The surface this nanobody covers belongs to a thioredoxin domain-containing protein from Gammaproteobacteria. It consists mostly of loops, where exposed backbone runs between small or hydrophobic side chains and a few charged ones. Every structure and binding effect described here is computed, and none has been measured.

Target sequence: MEALAHDDLHERLARARGVVLLLFTAVGCGVCRQMRAALTQCQALRVIEVDAGLDPALANEFDVFHLPALFVYRDGRYHGPLAVEPLPARIEAGLSALLAAPAQDPP

Starting nanobody: QVQLVESGGGLVQAGGSLRLSCAASGFTFSTYSAHWYRQAPGKEREWVAAIDAGGTRTHYADSVKGRFTISRDNAKNTVYLQMNSLKPEDTAVYYCNVNSYDDDGRYRGYWGQGTQVTVSA

Co-folded model of the target and the binder:
Amino acid sequence: MEALAHDDLHERLARARGVVLLLFTAVGCGVCRQMRAALTQCQALRVIEVDAGLDPALANEFDVFHLPALFVYRDGRYHGPLAVEPLPARIEAGLSALLAAPAQDPP
Amino acid sequence: QVQLVESGGGLVQAGGSLRLSCAASGFTFSTYSAHWYRQAPGKEREWVAAIDAGGTRTHYADSVKGRFTISRDNAKNTVYLQMNSLKPEDTAVYYCNVNSYDDDGRYRGYWGQGTQVTVSA
């Protein structure tokens, strides 16, 4: 996972093929560690992690005030926030539901 | 009580250098990410630079890359901004900001009062 500048993130998301999860976290956030652990137990997911403490401008752009926060993209299209417990089955079910719906305008 | 106190501002000619300091007290500074922001008269506050709690990762606005360096000394509870090759458009009040998140993922942040930097042609 890598930290990205604001403009570089949007370009990278727009170019990405397949499903990409955008994960906001911060150092010291215990529930963020739980989410990372759950994500590594899922199928091989592409995750871009943003440190919200280091990049508060990106966190504000996505309306992120409480961590962790997950957002779903597919083929450069935004599919919405993924608000689920940090459990692999819940992540996979929530992801499937979001991807069954049409793409949305990005935040 | 929590305090962030900026210092080191002043009047400098274009091409010159200044070093800003932000001294923190009243909280565990070493667990907070630190930032510098600036606000010129009549403009919105803009982000300038960031450093993580451990001091290992830094980011800069494009307008200051290569000229400004953020650093921190956690033993002195202080974050710095070394500003080189200053330009008149760098004239602004410079603010120190720190933030952290707790175990439950909730935000905490503090702001300093600012220090004036004026760059004359």

Residues are numbered sequentially along each chain, not by an antibody scheme. Each trial swaps binder residues in the parent, the best design so far, which changes only when a variant improves on it.

Trial 1 swaps Asp103 to Gly in CDR3. The aspartate shares backbone hydrogen bonds with target Gly30 and Val31, while its side chain bonds to the Gly30 backbone and forms a salt bridge with target Arg33. How would this change the interaction?

Result: It is predicted to weaken it greatly, leaving no reliable placement on the target. Glycine removes the side-chain interactions and probably loosens the loop too.

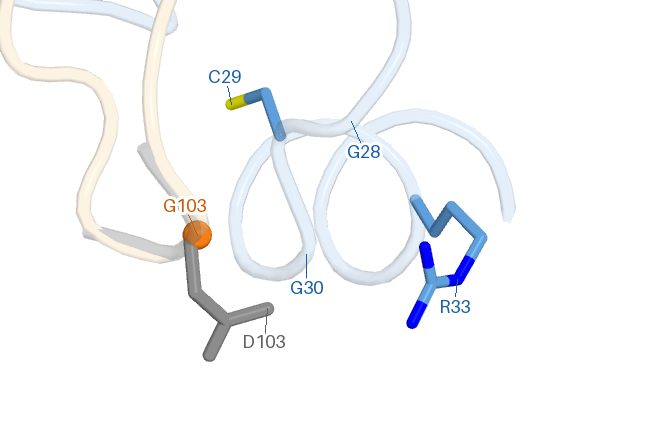
Binder Asp103 to Gly, with the old side chain in gray, the new residue in orange, and target Gly28, Cys29, Gly30 and Arg33 in blue. Only one of the repeated predictions is pictured each time, with dashes for its possible hydrogen bonds; only those that persist from model to model count as bonds in the text.

Trial 2 swaps Asp102 to Glu, at a CDR3 position that only grazes target Gly28, Cys29 and Gly30. What is the effect on binding?

Result: Negative, by prediction. Glutamate keeps the charge and grazes the same residues, so the contacts do not explain the loss.

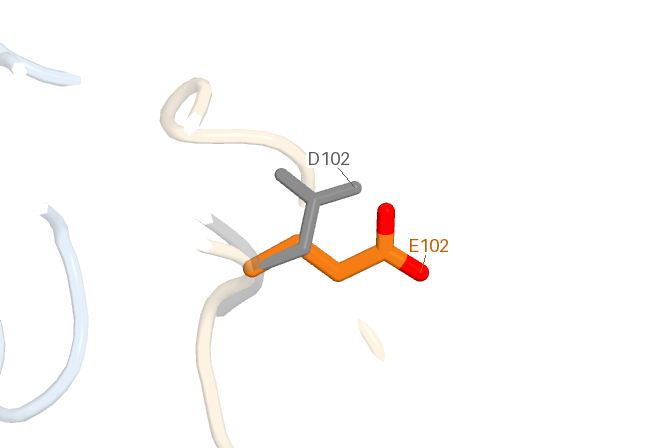
Binder Asp102 to Glu, with no target residue near enough to be drawn.

Trial 3 swaps Asp103 to Thr, again replacing the partner of target Gly30, Val31 and Arg33. Suppose someone claims this variant binds better than the parent. Do you agree?

Result: Disagree; it is predicted to bind worse. Threonine keeps the hydrogen bonds, and binder Tyr107 gains a backbone bond and packing with target Phe65. The salt bridge disappears, however, which suggests that the negative charge is useful here.

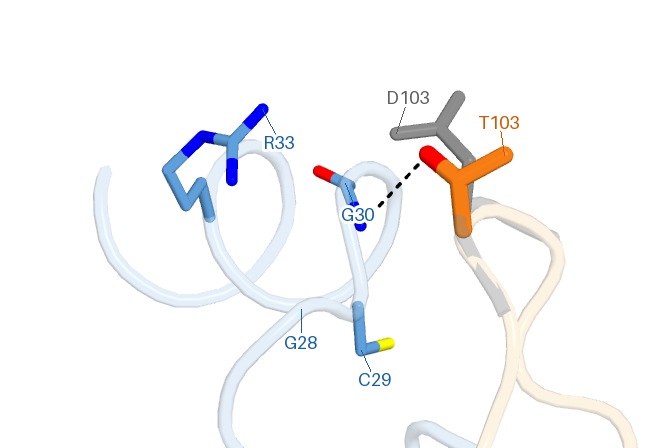
Binder Asp103 to Thr, shown with target Gly28, Cys29, Gly30 and Arg33.

Trial 4 swaps Asp103 to Ile, at the same site beside target Gly30, Val31 and Arg33. What would that do to the interaction?

Result: It is expected to weaken it sharply, and no dependable complex emerges. Isoleucine branches like threonine but lacks its hydroxyl, so it probably leaves the target's exposed backbone without a polar partner.

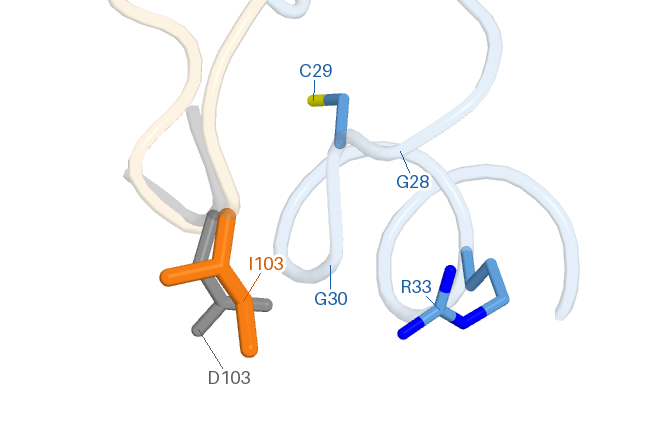
Binder Asp103 to Ile, shown with target Gly28, Cys29, Gly30 and Arg33.

Trial 5 combines Tyr101 to Thr with Asp104 to Ser, both in CDR3. The tyrosine rests against target Ala26, Ala52 and Leu67, and the backbone of Asp104 bonds to target His66. Is the effect positive, negative or neutral?

Result: Strongly negative in the prediction, with the binding position now uncertain. Losing the ring's packing is a plausible cause, but this trial cannot separate the two swaps.

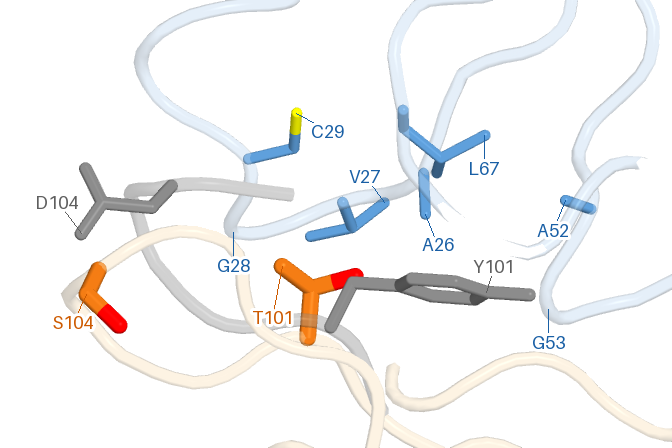
Binder Tyr101 to Thr and Asp104 to Ser, laid onto the parent's pose near target Ala26, Ala52 and Leu67.

Trial 6 pairs Ala50 to Phe in CDR2 with Asp103 to Gln. The alanine lightly brushes target Leu54, and the aspartate engages target Gly30, Val31 and Arg33. Would you accept the claim that this variant is the better binder?

Result: No; its predicted binding is far worse, and it has no convincing placement. Phenylalanine may crowd the interface and glutamine gives up the charge, but neither can be blamed alone.

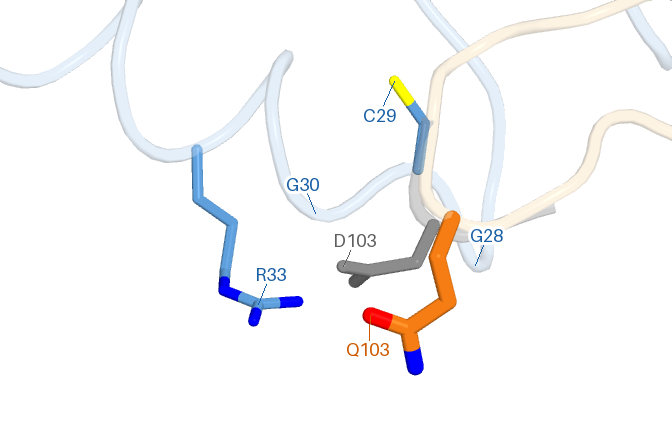
The binder's Asp103 to Gln swap, shown with target Gly28, Cys29, Gly30 and Arg33.

Trial 7 combines Ser33 to Asn in CDR1 with Gly109 to Glu in CDR3. The serine lies against target Gly53, while the glycine has no lasting target contact. How would the pair change the interaction?

Result: It is predicted to strengthen it, and the parent takes on both swaps. Asn33 reaches target Leu54 as well as Gly53, and binder Asp52 now meets Leu54 too. Glu109 still makes no regular contact. A closer fit around Leu54 may explain the gain, though neither swap is tested alone.

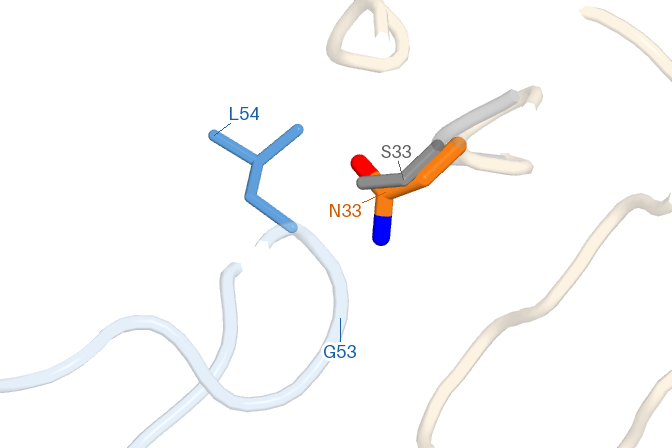
The binder's Ser33 to Asn swap, shown with target Gly53 and Leu54.

Trial 8 swaps Asp103 to Glu. In the new parent, the aspartate still bonds to target Gly30 and Val31 and pairs with target Arg33. Which word describes the effect on binding?

Result: Neutral, as modelled, so Asp103 stays. Glutamate loses the side-chain bond to Gly30 but keeps the backbone bonds and the salt bridge. Set beside the uncharged replacements, this suggests that an acidic group matters more than its exact reach.

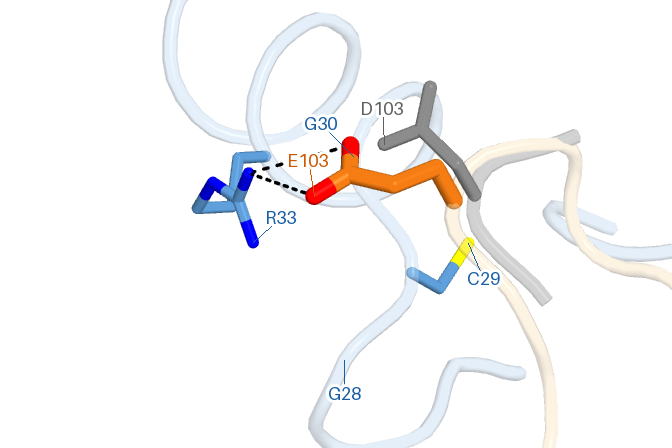
Binder Asp103 to Glu, shown with target Gly28, Cys29, Gly30 and Arg33.

Trial 9 swaps Tyr101 to Asp, replacing the ring that lies against target Ala26, Ala52 and Leu67. The claim is that this improves on the parent. Agree or disagree?

Result: Disagree; it is expected to bind far worse, and its position on the target is unresolved. A short, charged side chain probably cannot cover this nonpolar patch and would be costly to bury there.

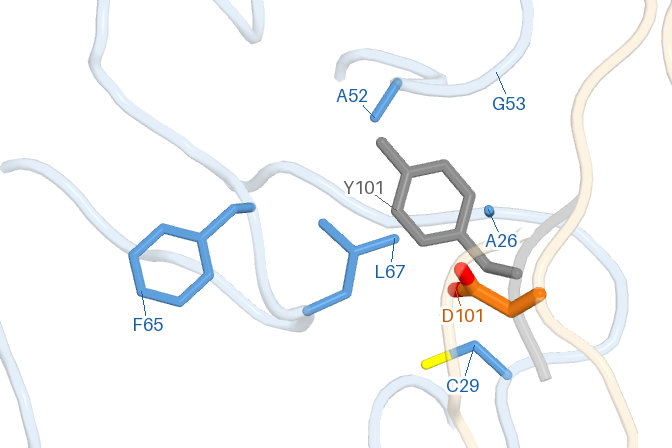
Binder Tyr101 to Asp, laid onto the parent's pose near target Ala26, Ala52, Phe65 and Leu67.

Trial 10 swaps Tyr101 to Arg, facing the same target residues, Ala26, Ala52 and Leu67. How would the interaction respond?

Result: It would weaken greatly, according to the prediction, with no trustworthy bound arrangement. Arginine has length, but its flexible chain and charged tip seem a poor substitute for an aromatic ring.

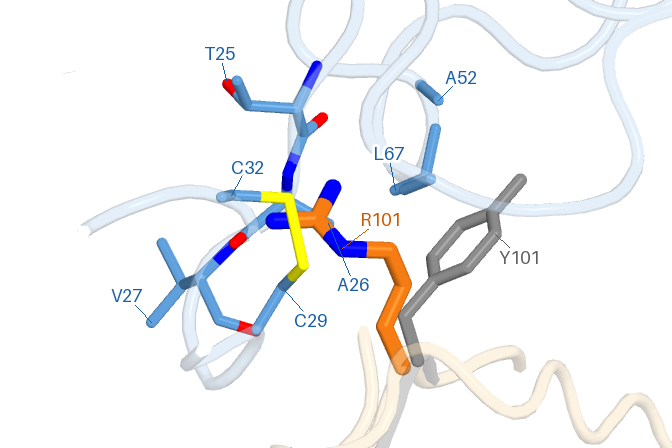
Binder Tyr101 to Arg, laid onto the parent's pose near target Ala26, Cys29, Ala52 and Leu67.

Trial 11 swaps Gly54 to Ala, at a CDR2 position with no persistent target contact. What is the effect?

Result: Neutral is the prediction, and the parent keeps glycine. Alanine makes no lasting contact either, so its methyl group apparently neither helps nor obstructs.

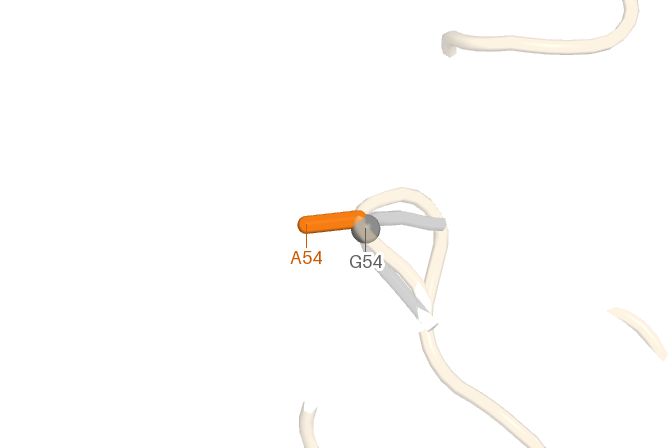
Binder Gly54 to Ala, with no target residue within drawing range.

Trial 12 swaps Gly105 to Asp in CDR3, where the glycine makes a backbone-to-backbone hydrogen bond with target Leu67. Is it fair to claim that the variant binds better?

Result: No; it is modelled as binding far worse, without a settled position. With the two backbones so close, there may be no room for a side chain.

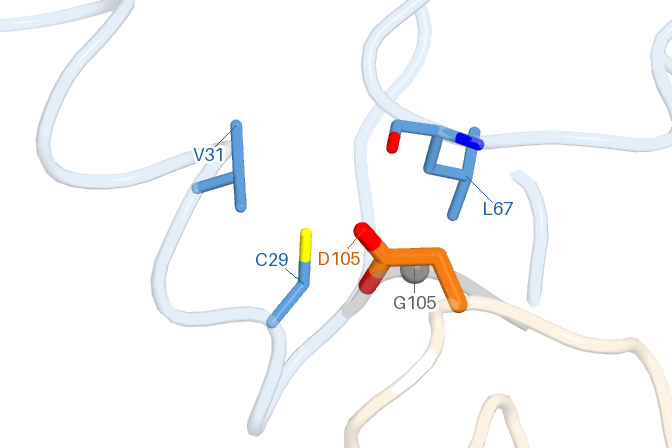
Binder Gly105 to Asp, shown with target Cys29, Val31 and Leu67.

Trial 13 swaps Tyr101 to Ile, where the tyrosine covers target Ala26, Ala52 and Leu67. How would this alter the interaction?

Result: It is predicted to weaken it severely, and the complex cannot be placed reliably. Isoleucine is nonpolar, so hydrophobicity alone seems insufficient. The patch probably needs the reach and flat shape of the ring.

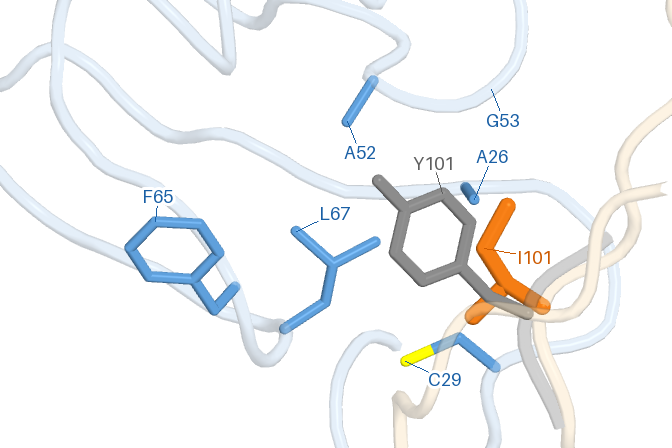
Binder Tyr101 to Ile, shown with target Ala26, Ala52, Phe65 and Leu67.

Trial 14 swaps Asn99 to Glu in CDR3. The asparagine sits against target Gly53 and hydrogen-bonds to its backbone. Positive, negative or neutral for binding?

Result: Strongly negative, by computation, with no clear docking position. Asparagine's amide can donate a hydrogen bond to a backbone carbonyl, whereas charged glutamate cannot. The extra length may also fit poorly.

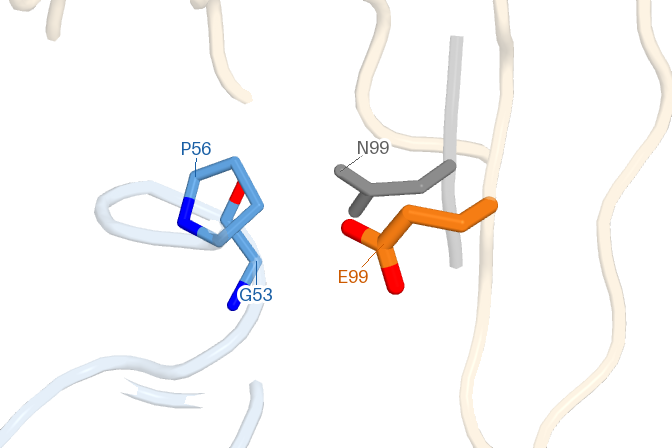
Binder Asn99 to Glu, shown with target Gly53 and Pro56.

Trial 15 swaps Asp104 to Glu. In the current parent, this aspartate makes only glancing contact with target Val31 and Leu67. Would you agree that the variant is a better binder?

Result: Disagree; predicted binding is about equal, so Asp104 remains. Glu104 shows a backbone hydrogen bond to target His66, as aspartate does in the starting design. That bond evidently does not require the longer side chain.

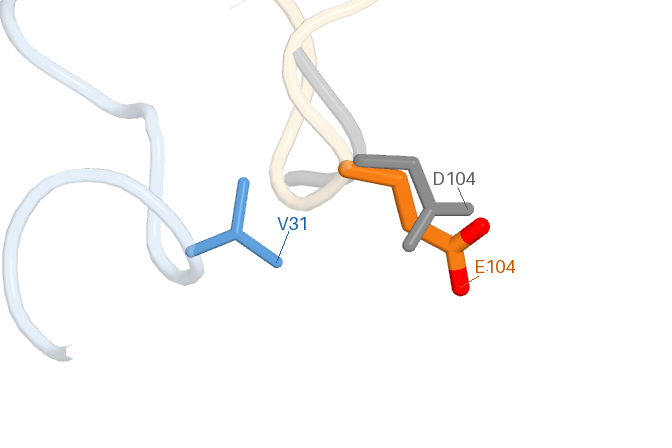
Binder Asp104 to Glu, shown with target Val31.

Trial 16 swaps Arg106 to Tyr in CDR3, where the arginine leans on target His66. How would this change the interaction?

Result: It is expected to strengthen it, and Tyr106 joins the parent. The tyrosine contacts the same histidine. A rigid aromatic ring may sit against the histidine ring more favorably than a flexible, charged chain does.

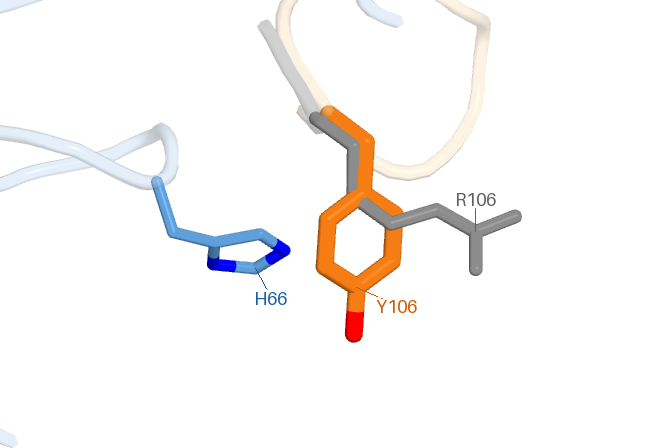
Binder Arg106 to Tyr, shown with target His66.

Trial 17 swaps Tyr101 to Arg in the parent that now carries Tyr106, again replacing the contact with target Ala26, Ala52 and Leu67. What is the effect this time?

Result: Negative, and by a large predicted margin, with the placement again uncertain. The gain at position 106 apparently cannot make up for losing the ring at 101.

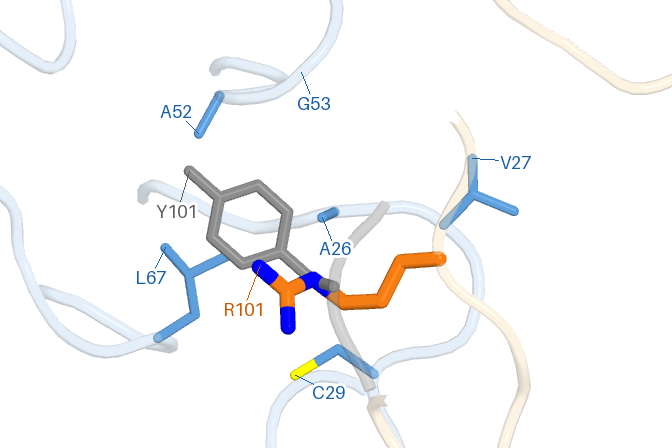
Binder Tyr101 to Arg, shown with target Ala26, Val27, Ala52 and Leu67.

Trial 18 swaps Gly105 to Ser, at the backbone hydrogen bond with target Leu67. Does a claim of better binding hold?

Result: It does not; binding is predicted to be far worse, and no reliable complex appears. Since small, neutral serine fares as poorly as aspartate, the likely problem is space or a backbone shape that favors glycine.

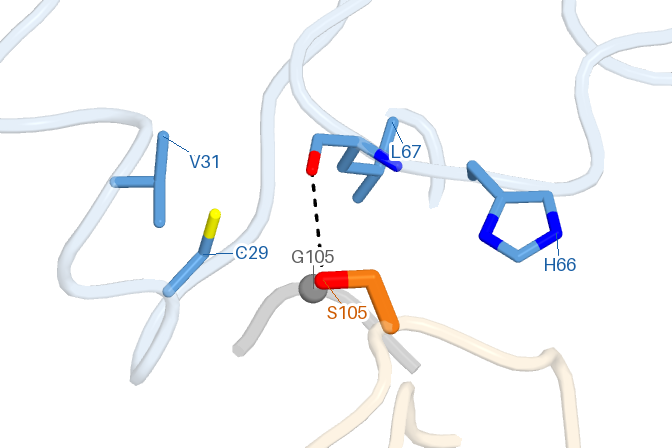
Binder Gly105 to Ser, shown with target Cys29, Val31, His66 and Leu67.

Trial 19 swaps Tyr107 to Pro in CDR3, where the tyrosine only skims target Phe65. What would this do to the interaction?

Result: It is predicted to strengthen it, and Pro107 is kept. Proline nestles against Phe65, and binder Tyr106 now reaches that ring too. By restricting the backbone, proline may hold the loop in a shape that suits both contacts.

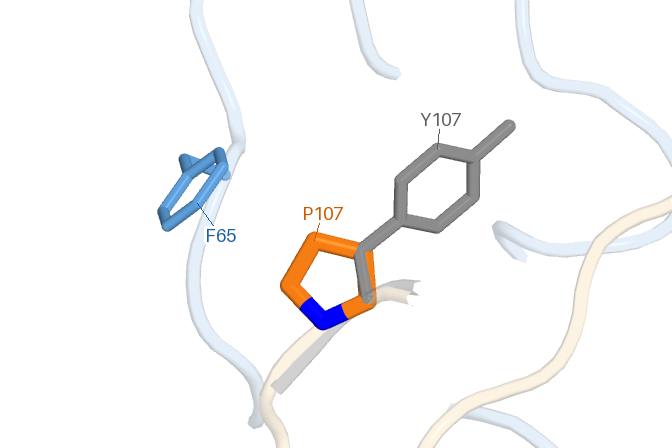
Binder Tyr107 to Pro, shown with target Phe65.

The best design overall carries Ser33 to Asn, Arg106 to Tyr, Tyr107 to Pro and Gly109 to Glu. It is predicted to bind far better than the starting nanobody, and its interface is modelled with confidence.

Final nanobody: QVQLVESGGGLVQAGGSLRLSCAASGFTFSTYNAHWYRQAPGKEREWVAAIDAGGTRTHYADSVKGRFTISRDNAKNTVYLQMNSLKPEDTAVYYCNVNSYDDDGYPREYWGQGTQVTVSA

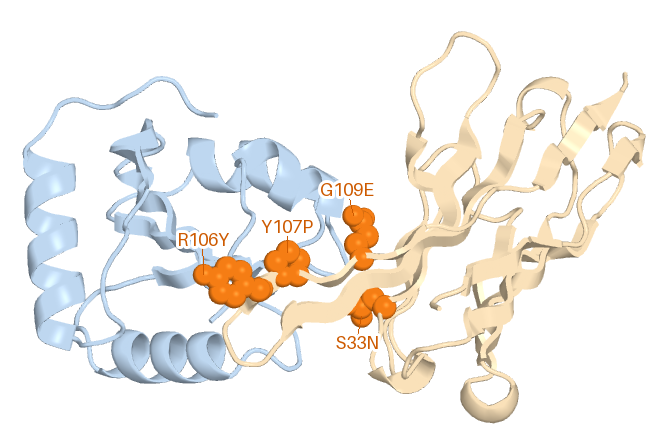
The final complex, with the target in pale blue, the binder in pale orange, and side chains that differ from the start as orange spheres.

The predictions favor a binder whose CDR3 follows the target's exposed backbone closely. They favor tyrosine at binder position 101, over target Ala26, Ala52 and Leu67, and glycine at 105, bonded to the Leu67 backbone. At 103, beside target Gly30 and Val31, aspartate or glutamate does best, although the salt bridge to target Arg33 is not a steady feature of the final model. Binder Tyr106 and Pro107 supply rings for target Phe65 and His66.

At target Gly53, the models favor hydrogen-bonding partners such as binder Asn99 and His35. Neighboring Leu54 is surrounded by binder Asn33, His35, Asp52, Arg57 and His59, with Arg57 also pairing with target Asp51. Of these, only position 33 is varied, and only together with 109.

The predictions argue against charged or smaller residues at binder position 101, uncharged ones at 103, a side chain at 105, and glutamate at 99 or 102. Alanine at 54 and glutamate at 104 are tolerated but bring no expected gain.